The target is a DUF370 domain-containing protein from Thermaerobacter, possibly a single domain of it, with the sequence: MFLHIGSDAILPCREIVAILDAELLRHSQAVRDLVALQQLEKRVTDLSGGQPRSIVVADRGIFLSPISVLTLRRRGNVLLTEGTAPAR

The starting nanobody, numbered sequentially along its chain, is: EVQLVESGGGLVQPGGSLRLSCAASGSTFSEYLVAWYRQAPGKGRELVAGITNSGATAYADSVKGRFTISRDNAKNTLYLQMNSLRPEDTAVYYCAFREFRGTLVSNPLYWGQGTLVTVSS

Predicted starting complex, target first:
């Protein structure tokens, strides 16, 4: 199972730890610390052109996605549904 | 313009210790991610340690347990305590800081001029 998270980026769903709202970069010290420290280790990929809508936390690092949390969660949920078509 | 000035480098024997300092001028040091990088001759610049404005830290695997990063926001100063030094720690050490503006990834990284650390017998 793979999730498209923006541009050409695709992640295995099992590697995704969390999908966070990008507003947390403004309001959560814990999220700012997480992203900042991952940046020092060159483990942050910006897919959003500097305007992220979500933060995808994965085993290999952090991805700043232009796609909203709601949309990414719906995409993940559709991929995991029990045979229901995506048009749902 | 932000200016960063490193000090505390020198010649030290293997197993010895040094403490590096980085003085920052010109703004809101307390709101920035700050870090030490190093560059050995003929190699690229690599992360040594970083510290956030809240005090969260990260270290390169090669220095974990031997080096300690800290900051004094009242003095706009970044520190690196280096213990159990090894010859492979020989490098020019740079302090750097990164502003957070809107998005975290678009902000420039500002560099100091560097301080030489030589570890040899």
């Amino acid at each position: 199972m793979f999730l498209h998270i923006g541009s050409d980026a695709i992640l295995p769903c099992r590697e995704i730890v969390a999908i966070l709202d990008a507003e947390l970069l403004r309001h959560s010290q814990a999220v700012r610390d997480l992203v900042a420290l991952q940046q020092l280790e060159k483990r942050v990929t910006d897919l959003s052109g500097g305007q992220p809508r979500s933060i995808v936390v994965a085993d290999r690092g952090i991805f700043l996605s232009p796609i909203s949390v709601l949309t990414l969660r719906r995409r993940g949920n559709v991929l995991l549904t029990e045979g229901t078509a995506p048009a749902r | 313009e932000v200016q960063l000035v490193e000090s505390g480098g020198g010649l030290v024997q293997p197993g010895g210790s040094l403490r590096l300092s980085c003085a920052a001028s010109g703004s809101t040091f307390s709101e920035y991610l700050v870090a030490w990088y190093r560059q050995a001759p003929g190699k690229g610049r690599e992360l040594v340690a970083g510290i956030t404005n809240s005090g969260a830290t990260a270290y390169a695997d090669s220095v974990k347990g031997r080096f300690t990063i800290s900051r004094d926001n009242a003095k706009n100063t970044l520190y690196l305590q280096m213990n159990s030094l090894r010859p492979e720690d020989t490098a020019v050490y740079y302090c750097a800081f990164r502003e957070f503006r809107g998005t975290l990834v678009s902000n420039p990284l500002y560099w100091g001029q560097g301080t030489l650390v030589t570890v040899s017998s």

None of these binders has been made or tested; all structures and binding effects are predictions.

From what the model says, G50Y likely diminishes binding. The binder's Gly50, in CDR2, only grazes the target's helical Leu37 and Leu40, and with tyrosine there the complex cannot be modelled reliably. The space over these leucines may be too shallow for a ring. The starting design remains the running best.

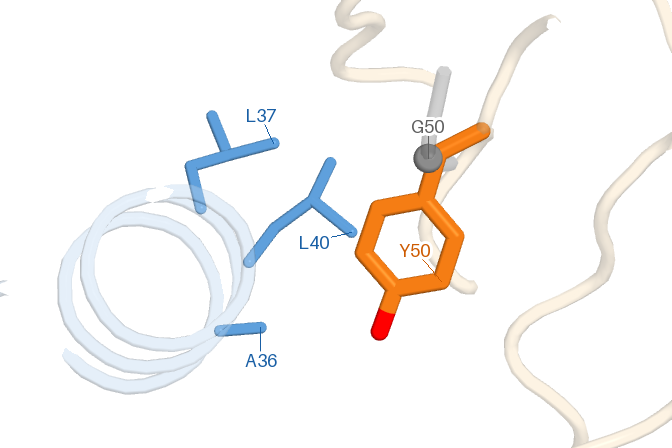
G50Y, with the old residue in gray, the new one in orange and the target's Ala36, Leu37 and Leu40 in blue. The close-ups each come from a single predicted structure, whose polar contacts are dashed; the description keeps to bonds found in a majority of the models.

It seems from the prediction that the S54N variant binds the target less strongly than the running best. The binder's Ser54, in CDR2, rests against the target's Gln29 and hydrogen-bonds to its Asp33. Asparagine can also donate a hydrogen bond, but this candidate finds no dependable placement, perhaps because the longer amide overshoots a partner that serine just reaches.

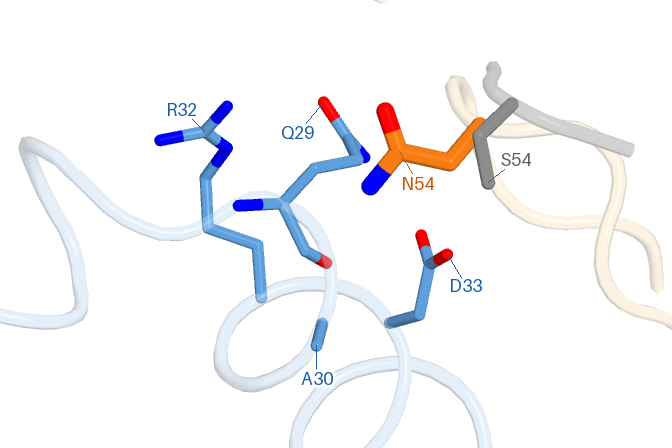
S54N, laid onto the earlier design's pose, with the target's Gln29, Arg32 and Asp33.

The A35L/R98Y/T103L variant is built from the running best. Toward the target, it is predicted to be much the weaker binder. In the running best, Ala35 of CDR1 touches the target's Leu40, while in CDR3 Arg98 brushes the target's Gln39 and Thr103 meets its Pro52. The candidate's binding mode is uncertain. Crowding is plausible, since alanine and threonine both give way to larger residues, but no single replacement can be blamed.

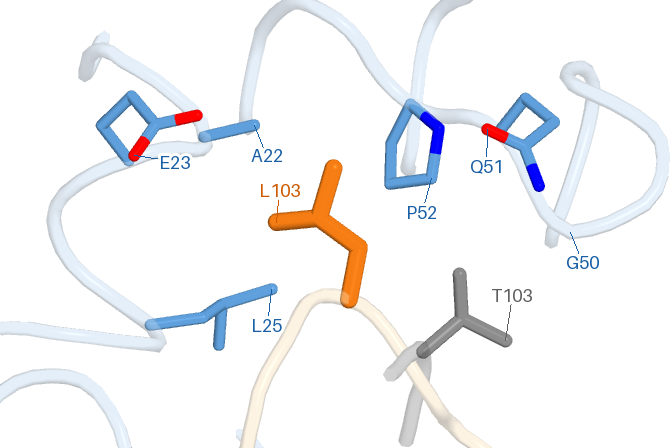
T103L with the target's Leu25, Gly50 and Pro52.

For the L33A/T57A/R98K variant, modelled binding to the target probably deteriorates, and no reliable complex emerges. The binder's Leu33, in CDR1, covers the target's Ala36 and Leu40, whereas its Thr57 and Arg98 only skim the target's Leu37 and Gln39, respectively. Alanine may leave the nonpolar patch poorly covered, though that effect is not tested alone.

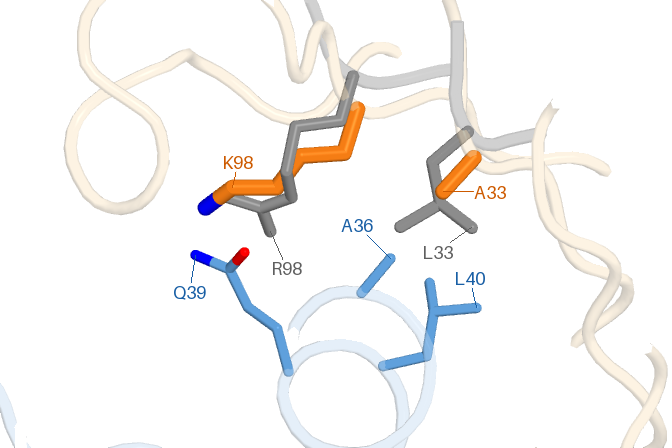
L33A and R98K with the target's Ala36, Gln39 and Leu40.

From what the model says, A56Y/L104Y/V105N likely diminishes binding greatly. The binder's Ala56 lies against the target's Asp33. In CDR3, Leu104 contacts the target's Val35 and bonds through its backbone to Gln39, and Val105 sits on the target's Asp46 and Leu64. The candidate has no trustworthy pose; either added ring, or a polar amide beside the target's leucine, could be responsible.

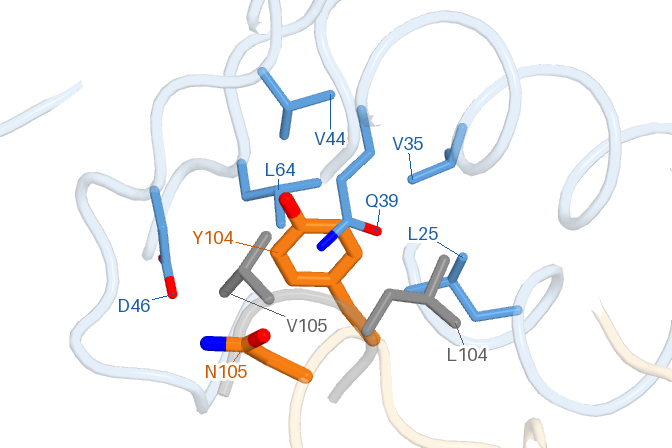
L104Y and V105N with the target's Val35, Gln39, Asp46 and Leu64.

It seems that the G50H variant, as modelled, binds less strongly than the running best. Like tyrosine, histidine puts a ring where the binder's glycine just reaches the target's Leu37 and Leu40, and again the placement is uncertain. A similar result from chemically different rings suggests that size is the obstacle.

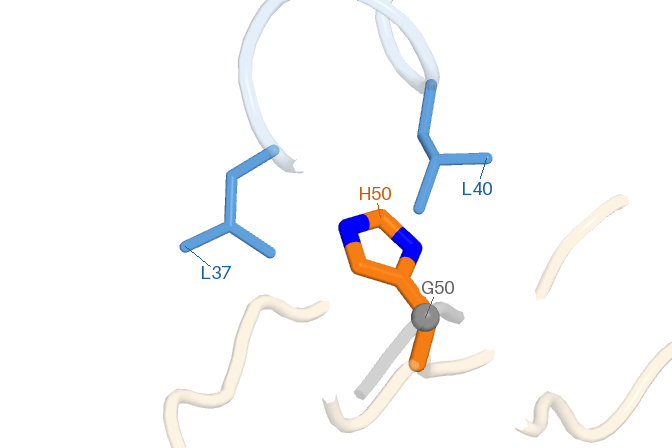
G50H with the target's Leu37 and Leu40.

The L109E variant is built from the running best. Toward the target, it is predicted to be the stronger binder. Neither residue at this CDR3 position makes a lasting contact, and the binder's Leu104 even loses its backbone hydrogen bond to the target's Gln39, so the contacts do not explain the gain. Longer-range attraction to the target's Lys42 is one possibility. L109E is carried forward into the new running best.

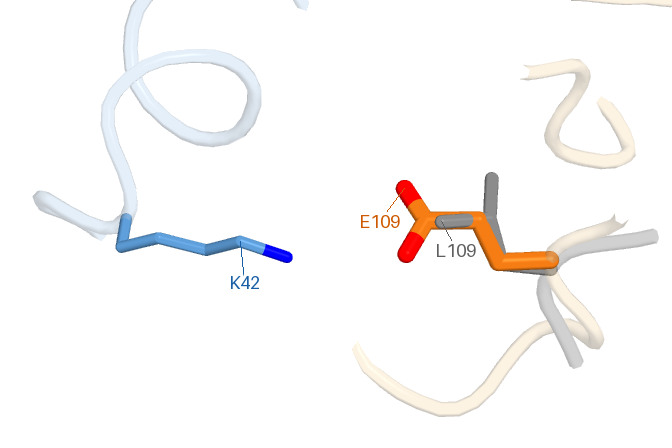
L109E with the target's Lys42.

For the L104R variant, predicted binding probably deteriorates. The binder's Leu104 lies on the target's Val35 and Ala36, while arginine only grazes a target loop at Gly50. The binder's Phe100 gains contact with the target's Val35 but loses a backbone hydrogen bond to Arg32, and its Thr103 trades the target's Pro52 for Arg26. In this setting, arginine appears to surrender a nonpolar contact without finding a firm substitute.

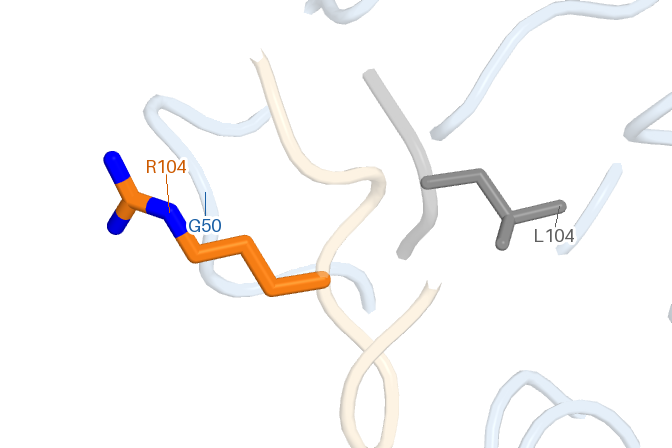
L104R, with the old binder laid onto the new pose, beside the target's Gly50.

From what the model says, T52D/R98N/F100E likely weakens binding severely, and it leaves the complex ill-defined. In the running best, Thr52 of CDR2 hydrogen-bonds to the target's Asp33 and touches Leu37, Arg98 sits near the target's similarly charged Lys42, and Phe100 lies over the target's Arg32 and Ala36. An aspartate facing an aspartate should repel, and glutamate lacks phenylalanine's broad nonpolar face; either could contribute.

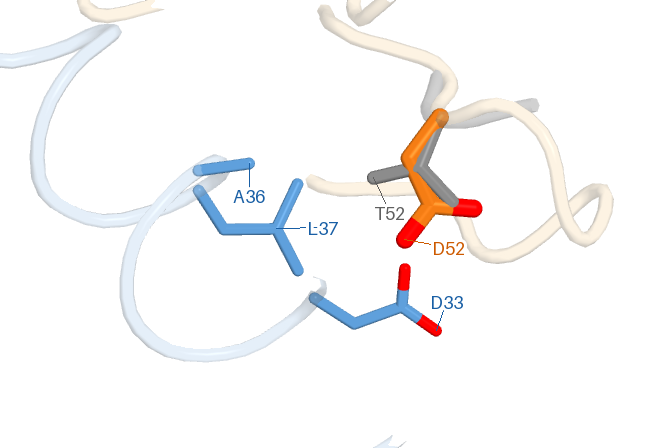
T52D, laid onto the earlier design's pose, with the target's Asp33, Ala36 and Leu37.

It seems from the model that the L33F/S54Y/V105W variant binds far less strongly than the running best. Aromatic rings replace the binder's Leu33 over the target's Ala36 and Leu40, its Ser54 at the target's Gln29 and Asp33, and its Val105, now against the target's strand residue Val44. No convincing pose results. These already occupied sites may not hold so much added bulk.

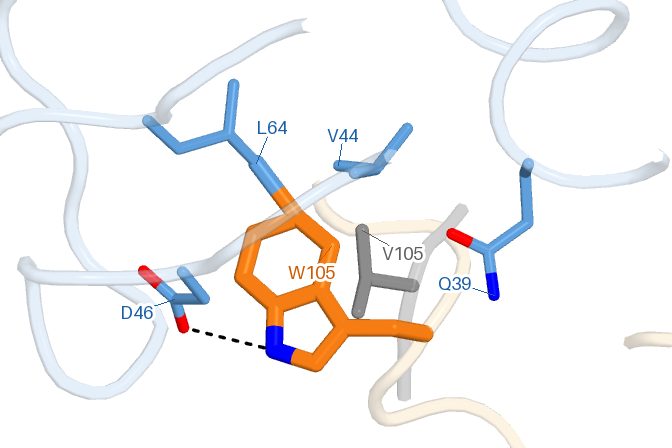
V105W with the target's Gln39, Val44, Asp46 and Leu64.

The T52V variant is built from the running best. Toward the target, it is predicted to be neither stronger nor weaker. Valine has threonine's shape and keeps the contacts with the target's Asp33 and Leu37, but cannot hydrogen-bond to Asp33. The binder's Tyr32 now does so, also engaging the target's Arg32 backbone and Ala36, while its Ser54, Ala56 and Phe100 each give up an interaction. These changes may roughly cancel, and threonine is retained.

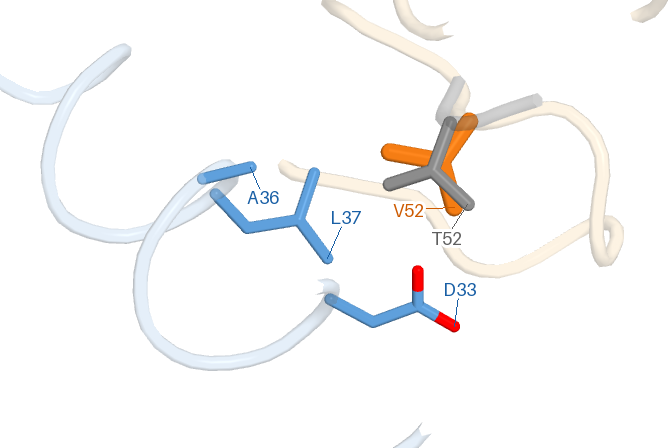
T52V with the target's Asp33, Ala36 and Leu37.

For the N107Y variant, computed binding probably deteriorates. Neither side chain at this CDR3 position holds the target steadily, yet the binder's Phe100 loses its hydrogen bond to the target's Arg32, and its Thr103 and Leu104 leave the target's Pro52 and Ala36, respectively. Tyrosine may act indirectly, by disturbing the shape of the loop.

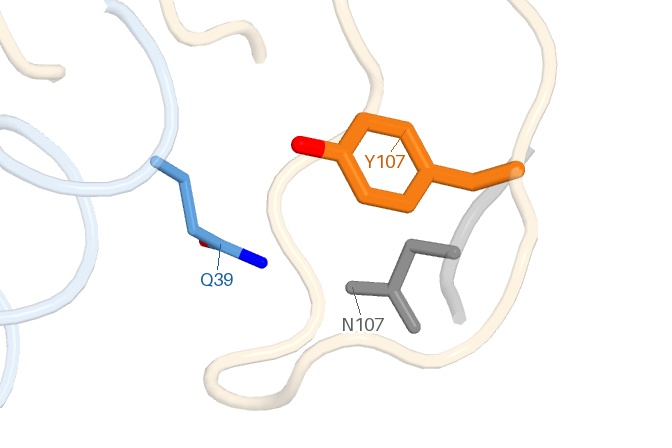
N107Y with the target's Gln39.

From what the model says, L33T/R98M/L104R likely enhances binding greatly. The binder's Thr33 keeps leucine's contacts with the target's Ala36 and Leu40. Its Met98 removes a positive charge near the target's Lys42 and lays a flexible, nonpolar chain across Ala36, Gln39 and Leu40. The binder's Arg104 leaves the target's Val35 and Ala36 to rest on Gly50 and hydrogen-bond to the Gly49 backbone. Alongside, the binder's Thr103 gains the target's Arg26 and a hydrogen bond to its Gly50 backbone, and Phe100 reaches the target's Val35.

Since L104R alone is unfavorable, its value appears to depend on its companions. Methionine may secure the helix while arginine reaches for the loop, but the shares cannot be separated. All three replacements enter the running best.

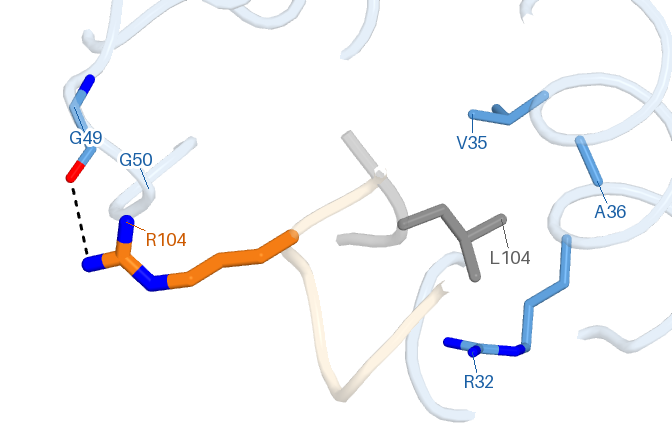
L104R with the target's Val35, Ala36, Gly49 and Gly50.

It seems that the G50Y/G102F/N107K variant, as modelled, binds far less strongly than the running best. In CDR3 of the running best, the Gly102 backbone hydrogen-bonds to the target's Arg32, and Asn107 now bonds to the target's Gln39. The candidate cannot be placed with confidence. It repeats the unfavorable tyrosine over the target's Leu37 and Leu40, and losing glycine's flexibility or asparagine's amide may add to the cost.

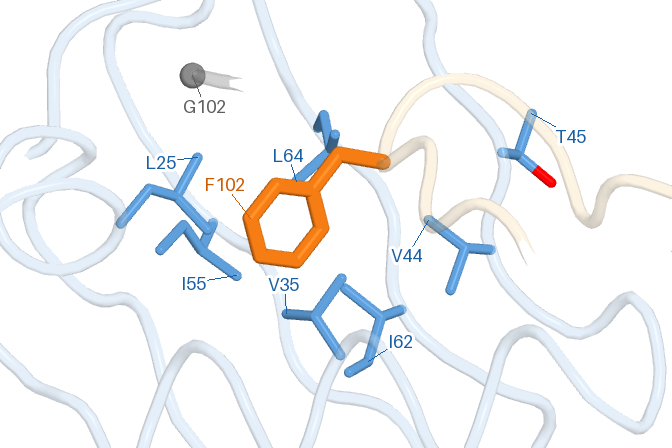
G102F, laid onto the earlier design's pose, with the target's Leu25, Val35, Val44 and Leu64.

The A58W/F100L/R104G variant is built from the running best. Toward the target, it is expected to be much the weaker binder. In CDR2, Trp58 keeps alanine's contact with the target's Leu37 and adds Glu41. However, the binder's Leu100 loses the target's Val35 and the hydrogen bond to Arg32, and its Gly104 lets go of the target's loop. The binder's Gly102 and Thr103 also lose hydrogen bonds, and its Pro108 leaves the target's Leu40. A general loosening of CDR3 probably outweighs the added contact.

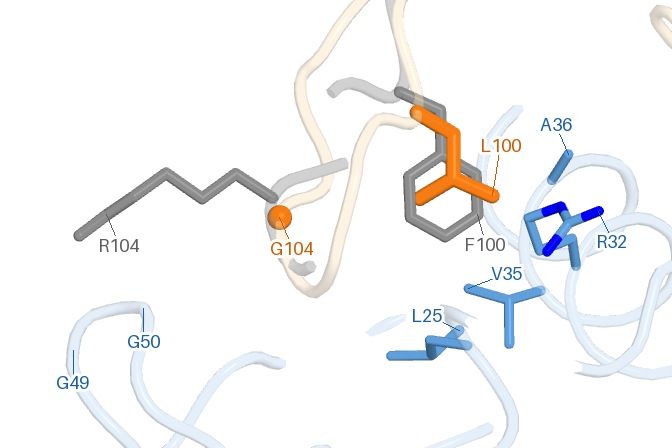
F100L and R104G with the target's Arg32, Val35, Ala36, Gly49 and Gly50.

For the T103S variant, predicted binding probably deteriorates. The binder's Thr103 nestles against the target's Leu25, Arg26 and Pro52 and hydrogen-bonds to its Gly50 backbone; serine keeps only the proline contact. The binder's Arg104 also loses its bond to the target's Gly49, and Pro108 slips off the target's Leu40. Threonine's methyl group seems both to fill space and to help orient the loop.

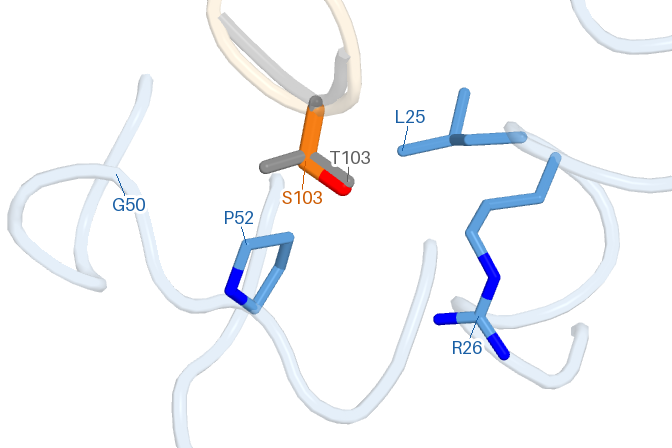
T103S with the target's Leu25, Arg26, Gly50 and Pro52.

From what the model says, S106G likely has little or no effect on binding. This CDR3 position hydrogen-bonds to the target's Gln39 through its backbone, which glycine does equally well. The side chain appears dispensable, but the running best keeps serine.

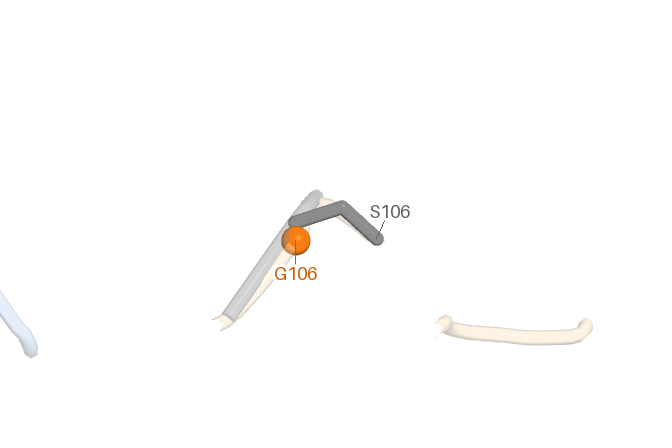
S106G, with no target residue close enough to be drawn.

It seems from the prediction that the A58M/G102Q/P108Q variant binds less strongly than the running best. The binder's Met58 extends from the target's Leu37 to Glu41, and its Glu109 forms a salt bridge with the target's Lys42. Against this, the binder's Gln102 loses glycine's bond to the target's Arg32 and only brushes Leu25, and its Gln108 abandons proline's contact with the target's Leu40. The binder's Met98 and Phe100 lose interactions too. Glycine and proline have distinctive backbone preferences, so replacing them may unsettle CDR3.

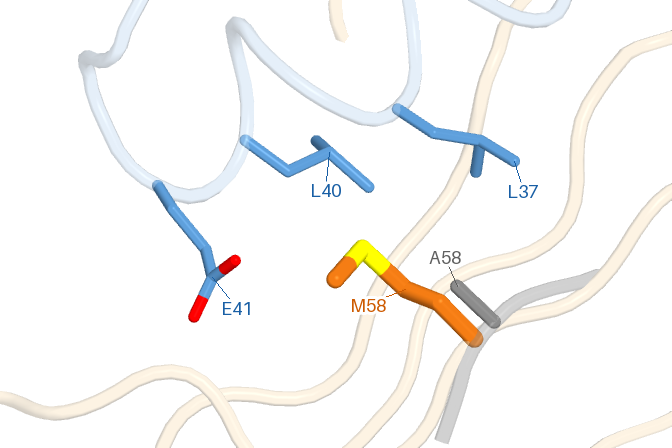
A58M with the target's Leu37, Leu40 and Glu41.

The best design overall carries L33T, R98M, L104R and L109E. It has a confidently modelled interface and is predicted to bind far better than the starting nanobody. Its sequence is: EVQLVESGGGLVQPGGSLRLSCAASGSTFSEYTVAWYRQAPGKGRELVAGITNSGATAYADSVKGRFTISRDNAKNTLYLQMNSLRPEDTAVYYCAFMEFRGTRVSNPEYWGQGTLVTVSS

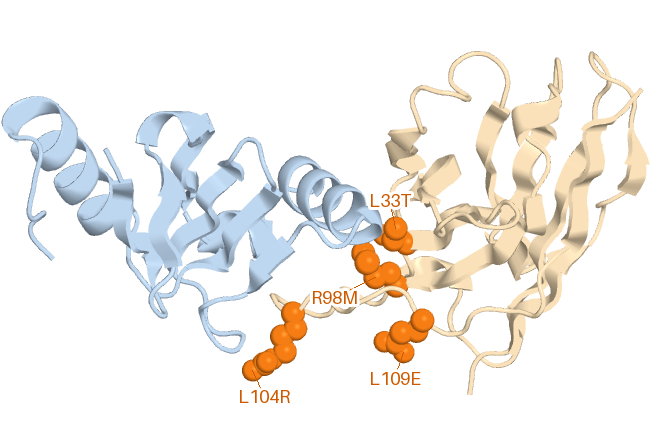
The whole final complex, with the target in pale blue, the binder in pale orange and the side chains that differ from the start as orange spheres.

For this target, the predictions favor close, modestly sized cover for the helical face formed by Ala36, Leu37 and Leu40. The binder supplies it with Thr33, Ala35, Leu47, Ala58 and Pro108, together with an uncharged, flexible Met98, while its Tyr37 hydrogen-bonds to the target's Leu40 backbone. At the target's Gln29 and Asp33, they favor compact polar residues in CDR2, namely Thr52, Asn53 and Ser54, although valine is tolerated at 52.

In CDR3, the favored arrangement has an aromatic Phe100 over the target's Arg32, Val35 and Ala36, a glycine at 102, and threonine rather than serine at 103, beside the target's Leu25 and Pro52. The binder's Arg104 reaches the target's Gly49 backbone, but is favored only in company with Thr33 and Met98. The binder's Val105, the backbone at 106 and Asn107 gather around the target's Gln39, and glutamate is preferred to leucine at 109.

The predictions argue against rings at binder position 50, asparagine at 54 and tyrosine at 107. With less certainty, since the replacements come in groups, they also discourage an acid facing the target's Asp33, several bulky additions at once, and the loss of the glycine and proline that appear to shape CDR3.